# A minibinder against an HMA domain-containing protein

The target was an HMA domain-containing protein from Clostridiaceae.

Target sequence: MKEYSFRVPSMHDETSAKEIASIISGIRGIQDVDVDYQEGTVNVYYDENQVIKDKIKYTVEKKGFKVDD

Starting binder sequence: SLSPEERRKALEIARRVESAVRRLGGSSLSPSEIRAIVAEIRRILREVSSLSRDALVKAAARFKRFLEELGVSFNQVTRLRKAFRRIVKEVLQ

Backbone model:
């Protein structure tokens, strides 16, 4: 089990936080996702045998969100 | 199973999370919601198989699901989960 923590500067409300959480939760191997739109932070807990950190970052960026790690 | 030392740490985590729930939820959570959340925290930490990172991530996820099923607001779920993870880190360091 690994953790990947990053910021999404454009995540400013509950709607965008839920969207980002949903995008990440749809990736196989994600165990949990914490989002905080007031701080713009995301913490992802994932099974490193099923997914790598770069997949998580790419998937979020592909949906149009800038990832600041 | 938990060692006596690990059981003592799990109980300390439960006590601190319970205190945080009462402090953070007092204006937005009803007394019945607080009682239910406290009971679930105690159940989660009684039932953990270890204090490994994997087991505690699963405990935190179970806590989140319980809060969501109760209808706790997004901001309150965020605050309570942050408190849970902070307390775990402090007790286990």

All structures and outcomes here were predicted by computation, not measured.

## The target's acidic strand and neighbouring helix

Step 1 applied N75→I + R81→K to the starting binder. Both sat on helix 4, where N75 hydrogen-bonded to target Y37 and R81 formed salt bridges with target D32 and D34. The modelled interaction was about unchanged, and the starting design was retained. I75 lay against target Y37 and Q38, and K81 preserved the bridges, but binder K64 lost its links to target D32 and V33. Gains and losses may have cancelled.

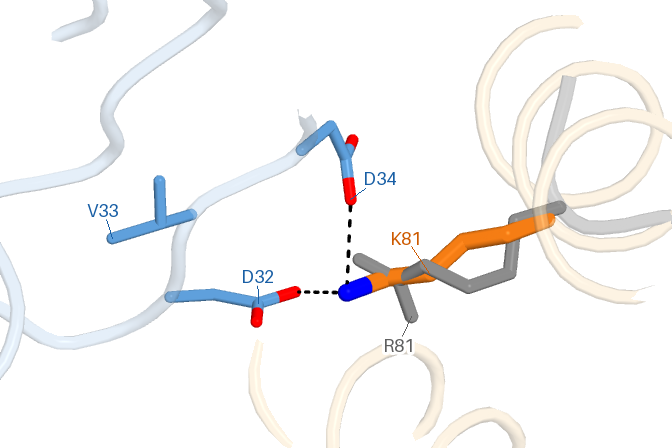
R81→K beside target D32, V33 and D34, with the old side chain gray, the new one orange and target residues blue. Here and below, any dashes link polar atoms that lie close in one sampled model; a bond that most other predictions lack is treated as absent in the text.

Step 2 combined A61→V + F74→Y. On helix 3, A61 touched target D32; on helix 4, F74 nestled among target E14, A17, K18, V35 and Y37. The modelled interaction got stronger, making this the best design so far. Both new residues kept those contacts, and Y74 added a hydrogen bond to the backbone of target V35, although binder K64 lost its backbone bond to target V33. Tyrosine adds a polar tip to the same aromatic ring, a plausible benefit, but the larger valine may also have contributed.

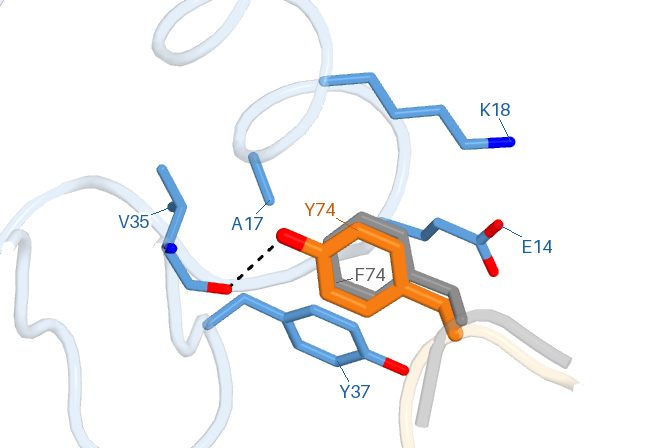
F74→Y among target E14, A17, K18, V35 and Y37.

## Helix 3 and the charges around target D32

In step 3 the replacements were R35→E + R53→K + D54→T. R35, on helix 2, had no lasting contact with the target, while on helix 3 R53 paired with target E3 and D54 touched target M1. Together they strengthened the modelled interaction and were carried forward. K53 and T54 both rested on target M1, and E35 stayed out of the interface. The contacts did not explain the gain, since position 53 actually gave up a salt bridge.

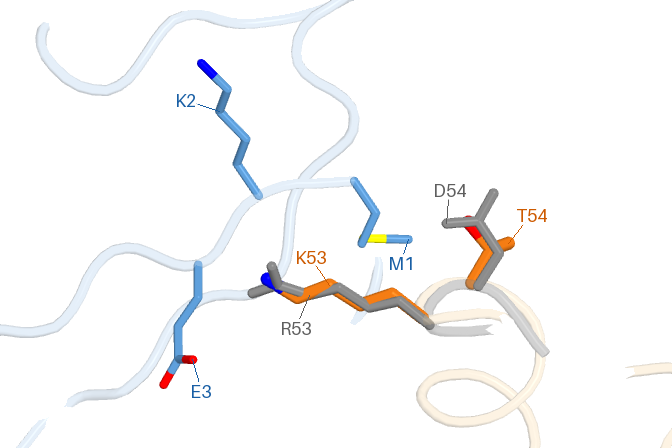
R53→K + D54→T near target M1, K2 and E3.

Step 4, K64→N, changed the helix 3 lysine that formed a salt bridge with target D32. The modelled interaction got weaker, so lysine stayed. N64 only grazed target D32 and D34. Being short and neutral, asparagine probably lacked both the reach and the charge to engage these carboxylates.

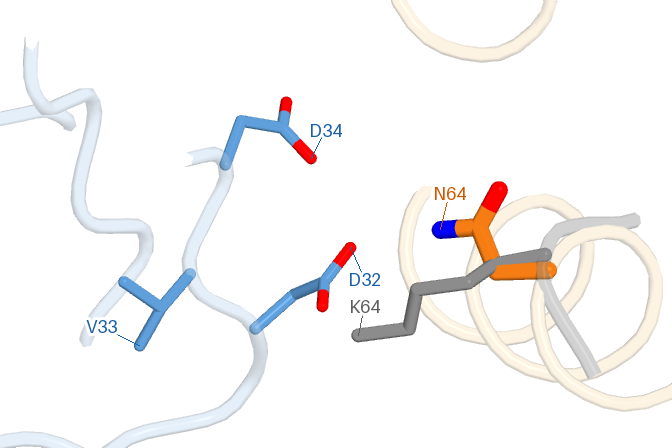
K64→N facing target D32, V33 and D34.

Step 5 brought T54→W + N75→L + R85→K. T54 had touched target M1, and N75 had bonded to target Y37. R85, on helix 4, had bridged target D32 and D34 while lying against, and hydrogen-bonding to, target Y45. The result was a weaker modelled interaction, and the set was dropped. W54 reached target M1, Q31 and D47, and L75 met target Y37 and Q38. K85 kept the salt bridges, but the hydrogen bonds to both target tyrosines were gone. Those losses may have outweighed the extra packing, though no single replacement could be blamed.

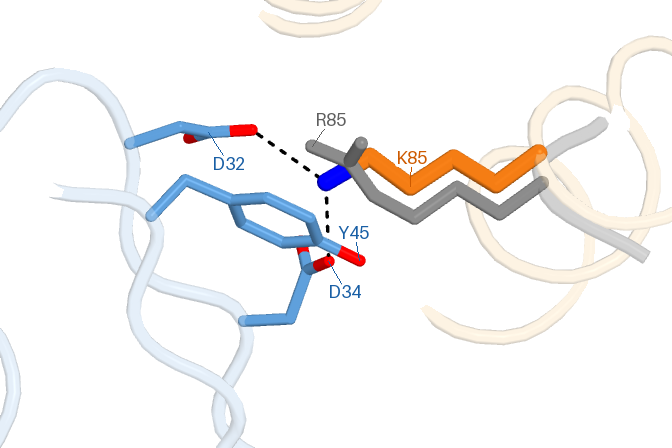
R85→K with target D32, D34 and Y45.

Step 6 tried R81→M alone, removing an arginine that bridged target D32 and D34. The modelled interaction grew stronger, and this became the best design so far. M81 made no persistent contact, but binder K64 gained a salt bridge to target D34 and recovered its bond to the V33 backbone, while binder Y74 gained packing against target V35. Binder K64, R81 and R85 had perhaps been crowding the same acidic patch, so that removing one charge let another settle into a better position.

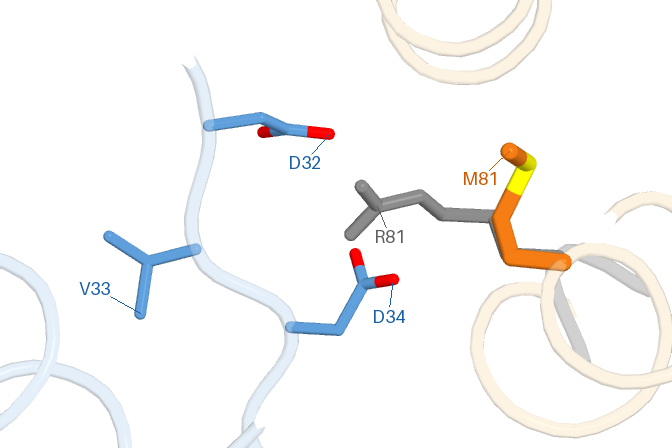
R81→M opposite target D32, V33 and D34.

## Helix 4 along the target's strands

Step 7 joined K53→R + V61→L + R85→V. K53 had rested on target M1, V61 on target D32, and R85 had engaged target D32, D34 and Y45. The modelled interaction became far weaker, and the variant was discarded. It had no reliable placement on the target, so new contacts could not be read. Valine cannot form arginine's salt bridges, a likely cause, although the other replacements may have mattered too.

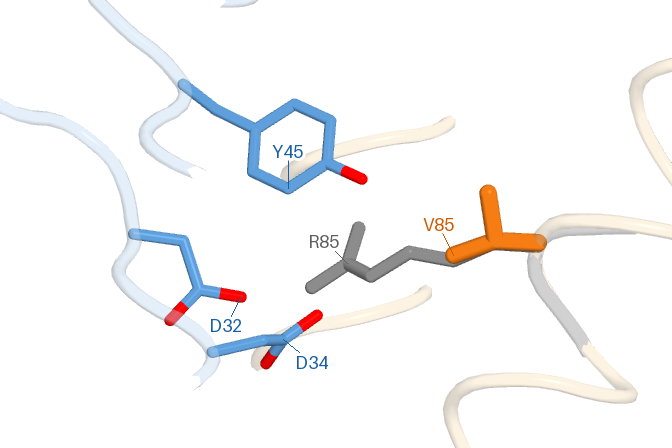
R85→V near target D32, D34 and Y45, with the variant laid onto the earlier design's pose.

In step 8, Y74→K replaced the ring that lay against target E14, K18, V35 and Y37 and bonded to the V35 backbone. This alone greatly weakened the modelled interaction, and tyrosine was kept. No dependable bound arrangement emerged. A flexible lysine probably could not fill the space of a flat ring, and its charge may have been unwelcome near target K18.

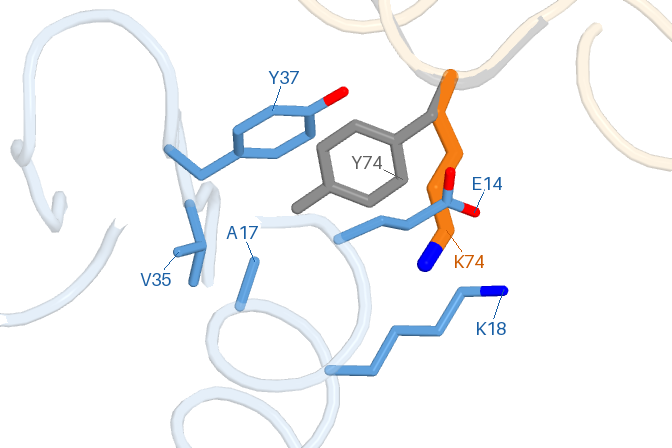
Y74→K overlaid on the earlier pose, among target E14, A17, K18, V35 and Y37.

Step 9 made Y74→L + K82→W + R85→F along helix 4. Y74 had occupied the site around target V35, K82 had formed salt bridges with target D36 and E39, and R85 had held target D32, D34 and Y45. A much weaker modelled interaction ruled the set out. The binder's position was uncertain. Hydrophobic bulk seemed a poor substitute for charge pairing on this acidic face, but the loss of the tyrosine could also have been responsible.

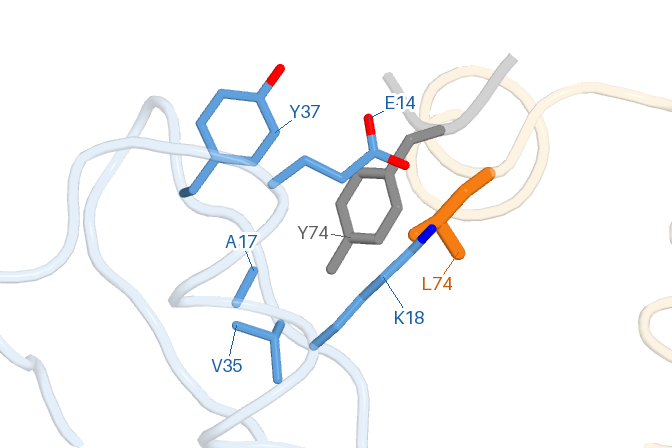
Y74→L superimposed on the earlier pose, with target E14, A17, K18, V35 and Y37.

Step 10 changed only the arginine that contacted target D32, D34 and Y45, through R85→I. The modelled interaction weakened sharply, and R85 remained. Although there was no trustworthy complex to inspect, this step isolated the position. Isoleucine is branched and nonpolar, and presumably left the target's aspartates and tyrosine without an important polar partner.

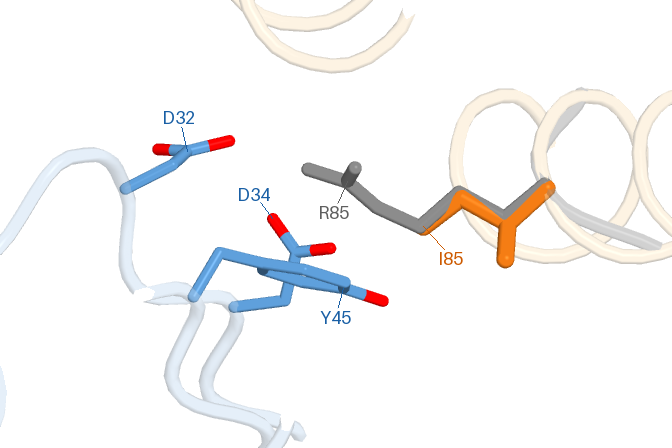
R85→I placed on the earlier pose, beside target D32, D34 and Y45.

## The target's Y37 loop and its surroundings

Step 11 introduced T54→L + N75→T + K89→R. T54 had touched target M1, N75 had bonded to target Y37 and lain against Y37 and Q38, and K89 on helix 4 had paired with target E3. The modelled interaction held about level, leaving the best design so far in place. L54 kept target M1 and, like binder V57, picked up target Q31. T75 only brushed the loop, and R89 had no stable partner. Added packing may have offset the lost polar contacts.

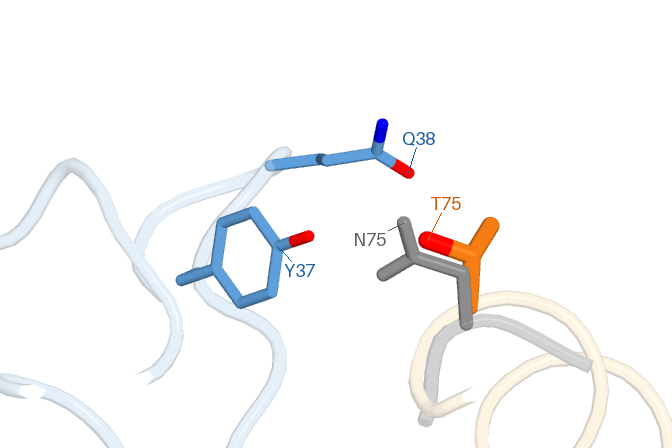
N75→T next to target Y37 and Q38.

Step 12 paired K64→A + Y74→E. K64 had linked to target D32, D34 and the V33 backbone, and Y74 had sat among target E14, K18, V35 and Y37. The modelled interaction was far weaker, and neither replacement was kept. The binder could not be placed with confidence. Both positions had already proved sensitive alone, so the missing lysine and the missing ring probably each contributed.

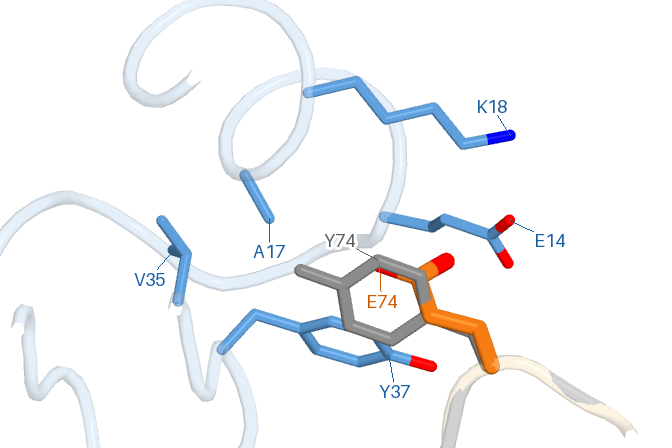
Y74→E laid onto the earlier pose, amid target E14, A17, K18, V35 and Y37.

For step 13, N75→Y + K82→R altered the asparagine beside target Y37 and Q38 and the lysine bridging target D36 and E39. The pair made the modelled interaction much weaker and was set aside. Y75 touched only target Q38, R82 bridged only target D36, and binder Y74 lost its packing against target V35. The larger side chains may have disturbed the seating of helix 4, even though the charge was conserved.

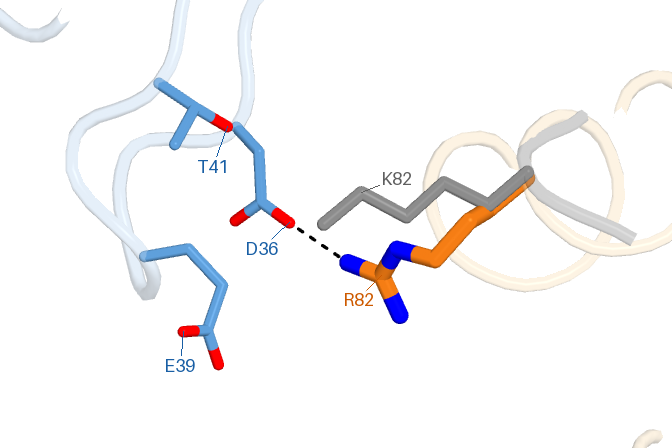
K82→R with target D36, E39 and T41.

Step 14 took N75→I by itself, at the residue that hydrogen-bonded to target Y37 and touched Q38. There was little change in the modelled interaction, and asparagine stayed. I75 packed against both target residues without the hydrogen bond, suggesting that this bond was dispensable.

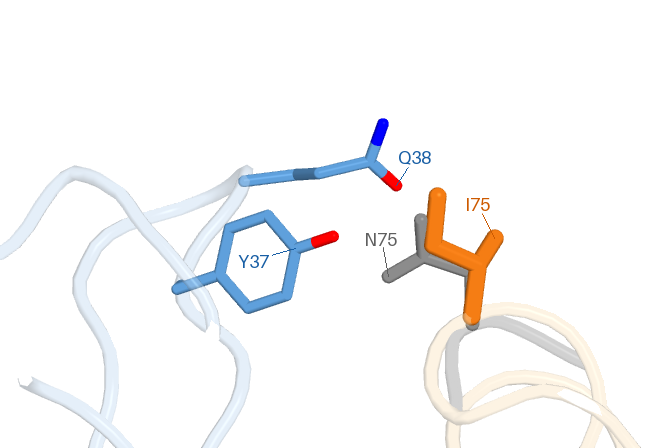
N75→I against target Y37 and Q38.

Step 15 comprised V57→A + R85→E + K89→L. V57, on helix 3, had lain against target M1 and Y45; R85 had engaged target D32, D34 and Y45; and K89 had paired with target E3. The modelled interaction got far weaker, so none was adopted. No credible docking arrangement was found. Glutamate facing the target's aspartates would be expected to repel them, and the smaller alanine and uncharged leucine may have added to the cost.

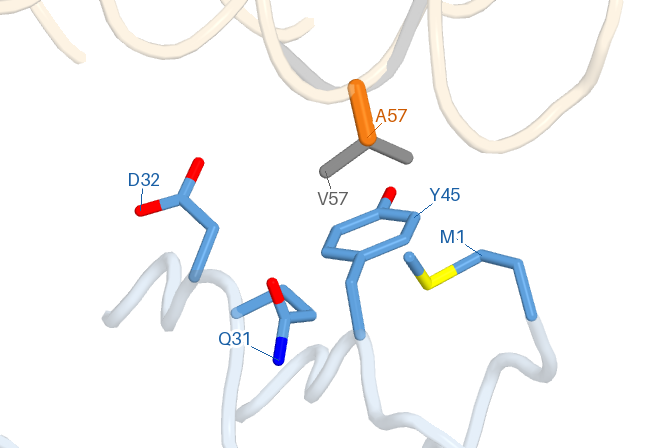
V57→A overlaid on the earlier pose, near target M1, Q31, D32 and Y45.

In step 16, N75→D put a negative charge on the residue contacting target Y37 and Q38. The modelled interaction stayed much the same, and the replacement was not carried forward. D75 hydrogen-bonded to both target residues, while binder Y74 lost its packing on target V35. Aspartate's similar size and its neutral partners probably made the charge tolerable here.

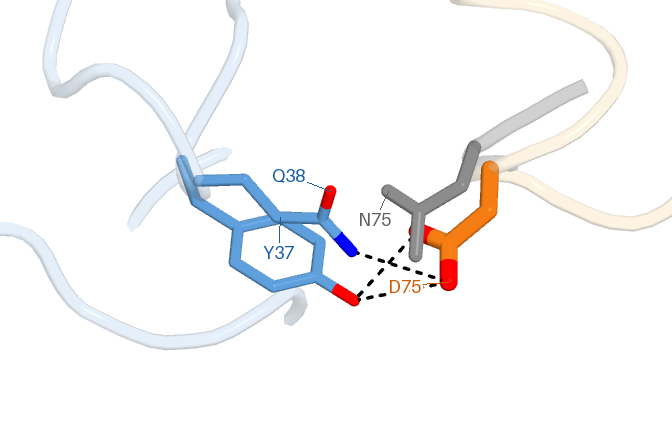
N75→D beside target Y37 and Q38.

## The central strand and the target's N-terminus

Step 17, K64→A + R85→A, shortened both side chains that bridged target D32 and D34, and that also bonded to target V33 and Y45 respectively. A far weaker modelled interaction followed, and the pair was rejected. The complex was too uncertain to interpret, but alanine can supply neither salt bridges nor side-chain hydrogen bonds. That explanation agreed with the single replacements at both positions.

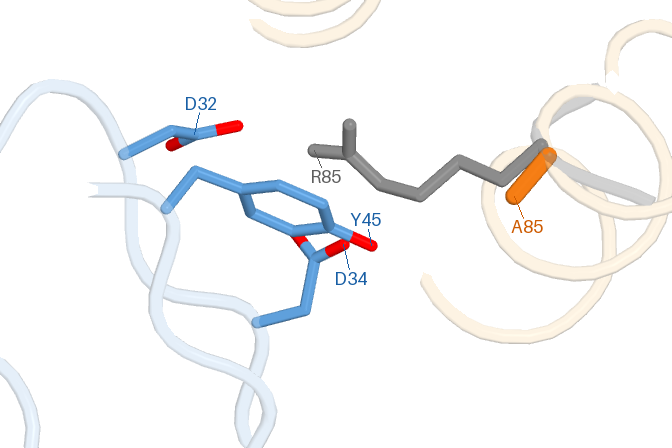
R85→A superimposed on the earlier pose, with target D32, D34 and Y45.

Step 18 grouped P4→E + I34→L + T78→N. Binder P4 on helix 1 and I34 on helix 2 had no regular target contacts, whereas T78 on helix 4 rested against target D36. The modelled interaction weakened, and the best design so far stood. Binder E4 and L34 remained out of contact, and N78 traded the packing for a hydrogen bond to the backbone of target V35. That trade may have been unfavorable, although the other replacements could have affected the binder's fold.

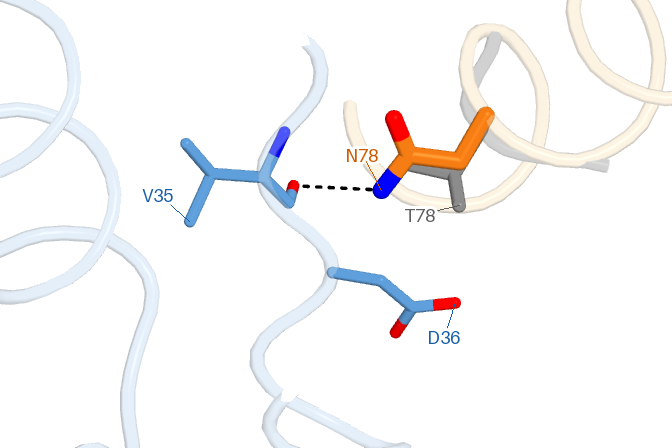
T78→N near target V35 and D36.

Step 19, T54→D, restored the starting residue at a position touching target M1. The modelled interaction was essentially unchanged, and threonine was retained. D54 touched target M1 as well, which suggested that the gain in step 3 owed little to this position alone.

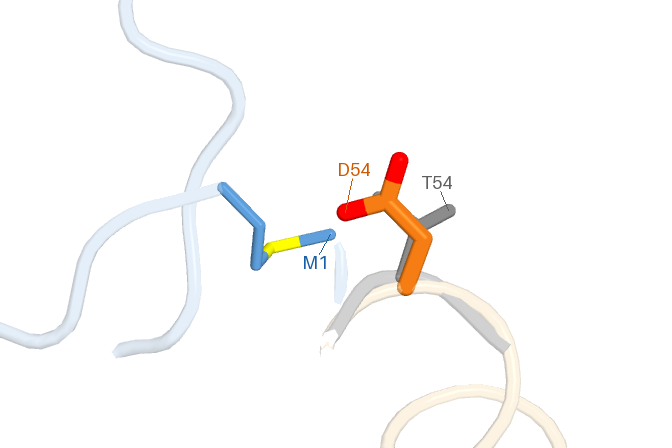
T54→D beside target M1.

## The interface as a whole

The best design overall came from step 6 and carried R35→E + R53→K + D54→T + A61→V + F74→Y + R81→M. Its modelled interaction was far stronger than that of the starting design, and its interface was predicted with confidence.

Final binder sequence: SLSPEERRKALEIARRVESAVRRLGGSSLSPSEIEAIVAEIRRILREVSSLSKTALVKAAVRFKRFLEELGVSYNQVTRLMKAFRRIVKEVLQ

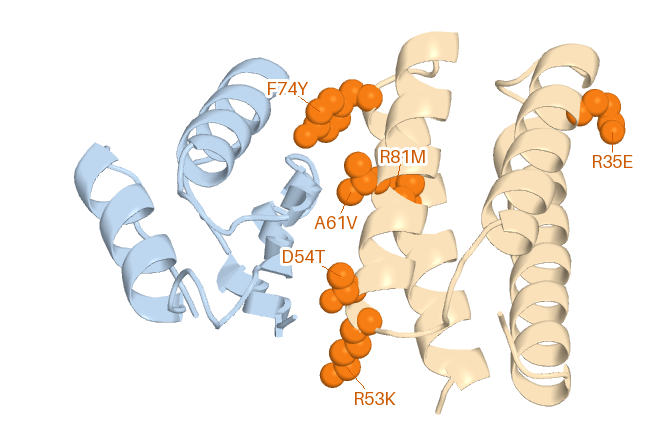
The final complex, with the target pale blue, the binder pale orange and side chains that differ from the start as orange spheres.

The predictions favored long, positively charged side chains at binder positions 64 and 85, facing target D32 and D34. Lysine at 64 also reached the target backbone, and arginine at 85 also engaged target Y45. More charge was not always better, since neutral methionine outperformed arginine at nearby position 81. At position 74 they favored an aromatic ring between the target's helix and strand, with tyrosine adding a backbone hydrogen bond.

Around these anchors, the favored binder had valines at 57 and 61, threonine at 78, and lysine at 82 paired with target D36 and E39, though none of these was tested alone. Position 54 accepted threonine or aspartate, and 75 accepted asparagine, isoleucine or aspartate. The predictions argued against short neutral residues at 64, nonpolar or acidic residues at 85, charged residues in place of the ring at 74, and enlarging 75 and 82 together.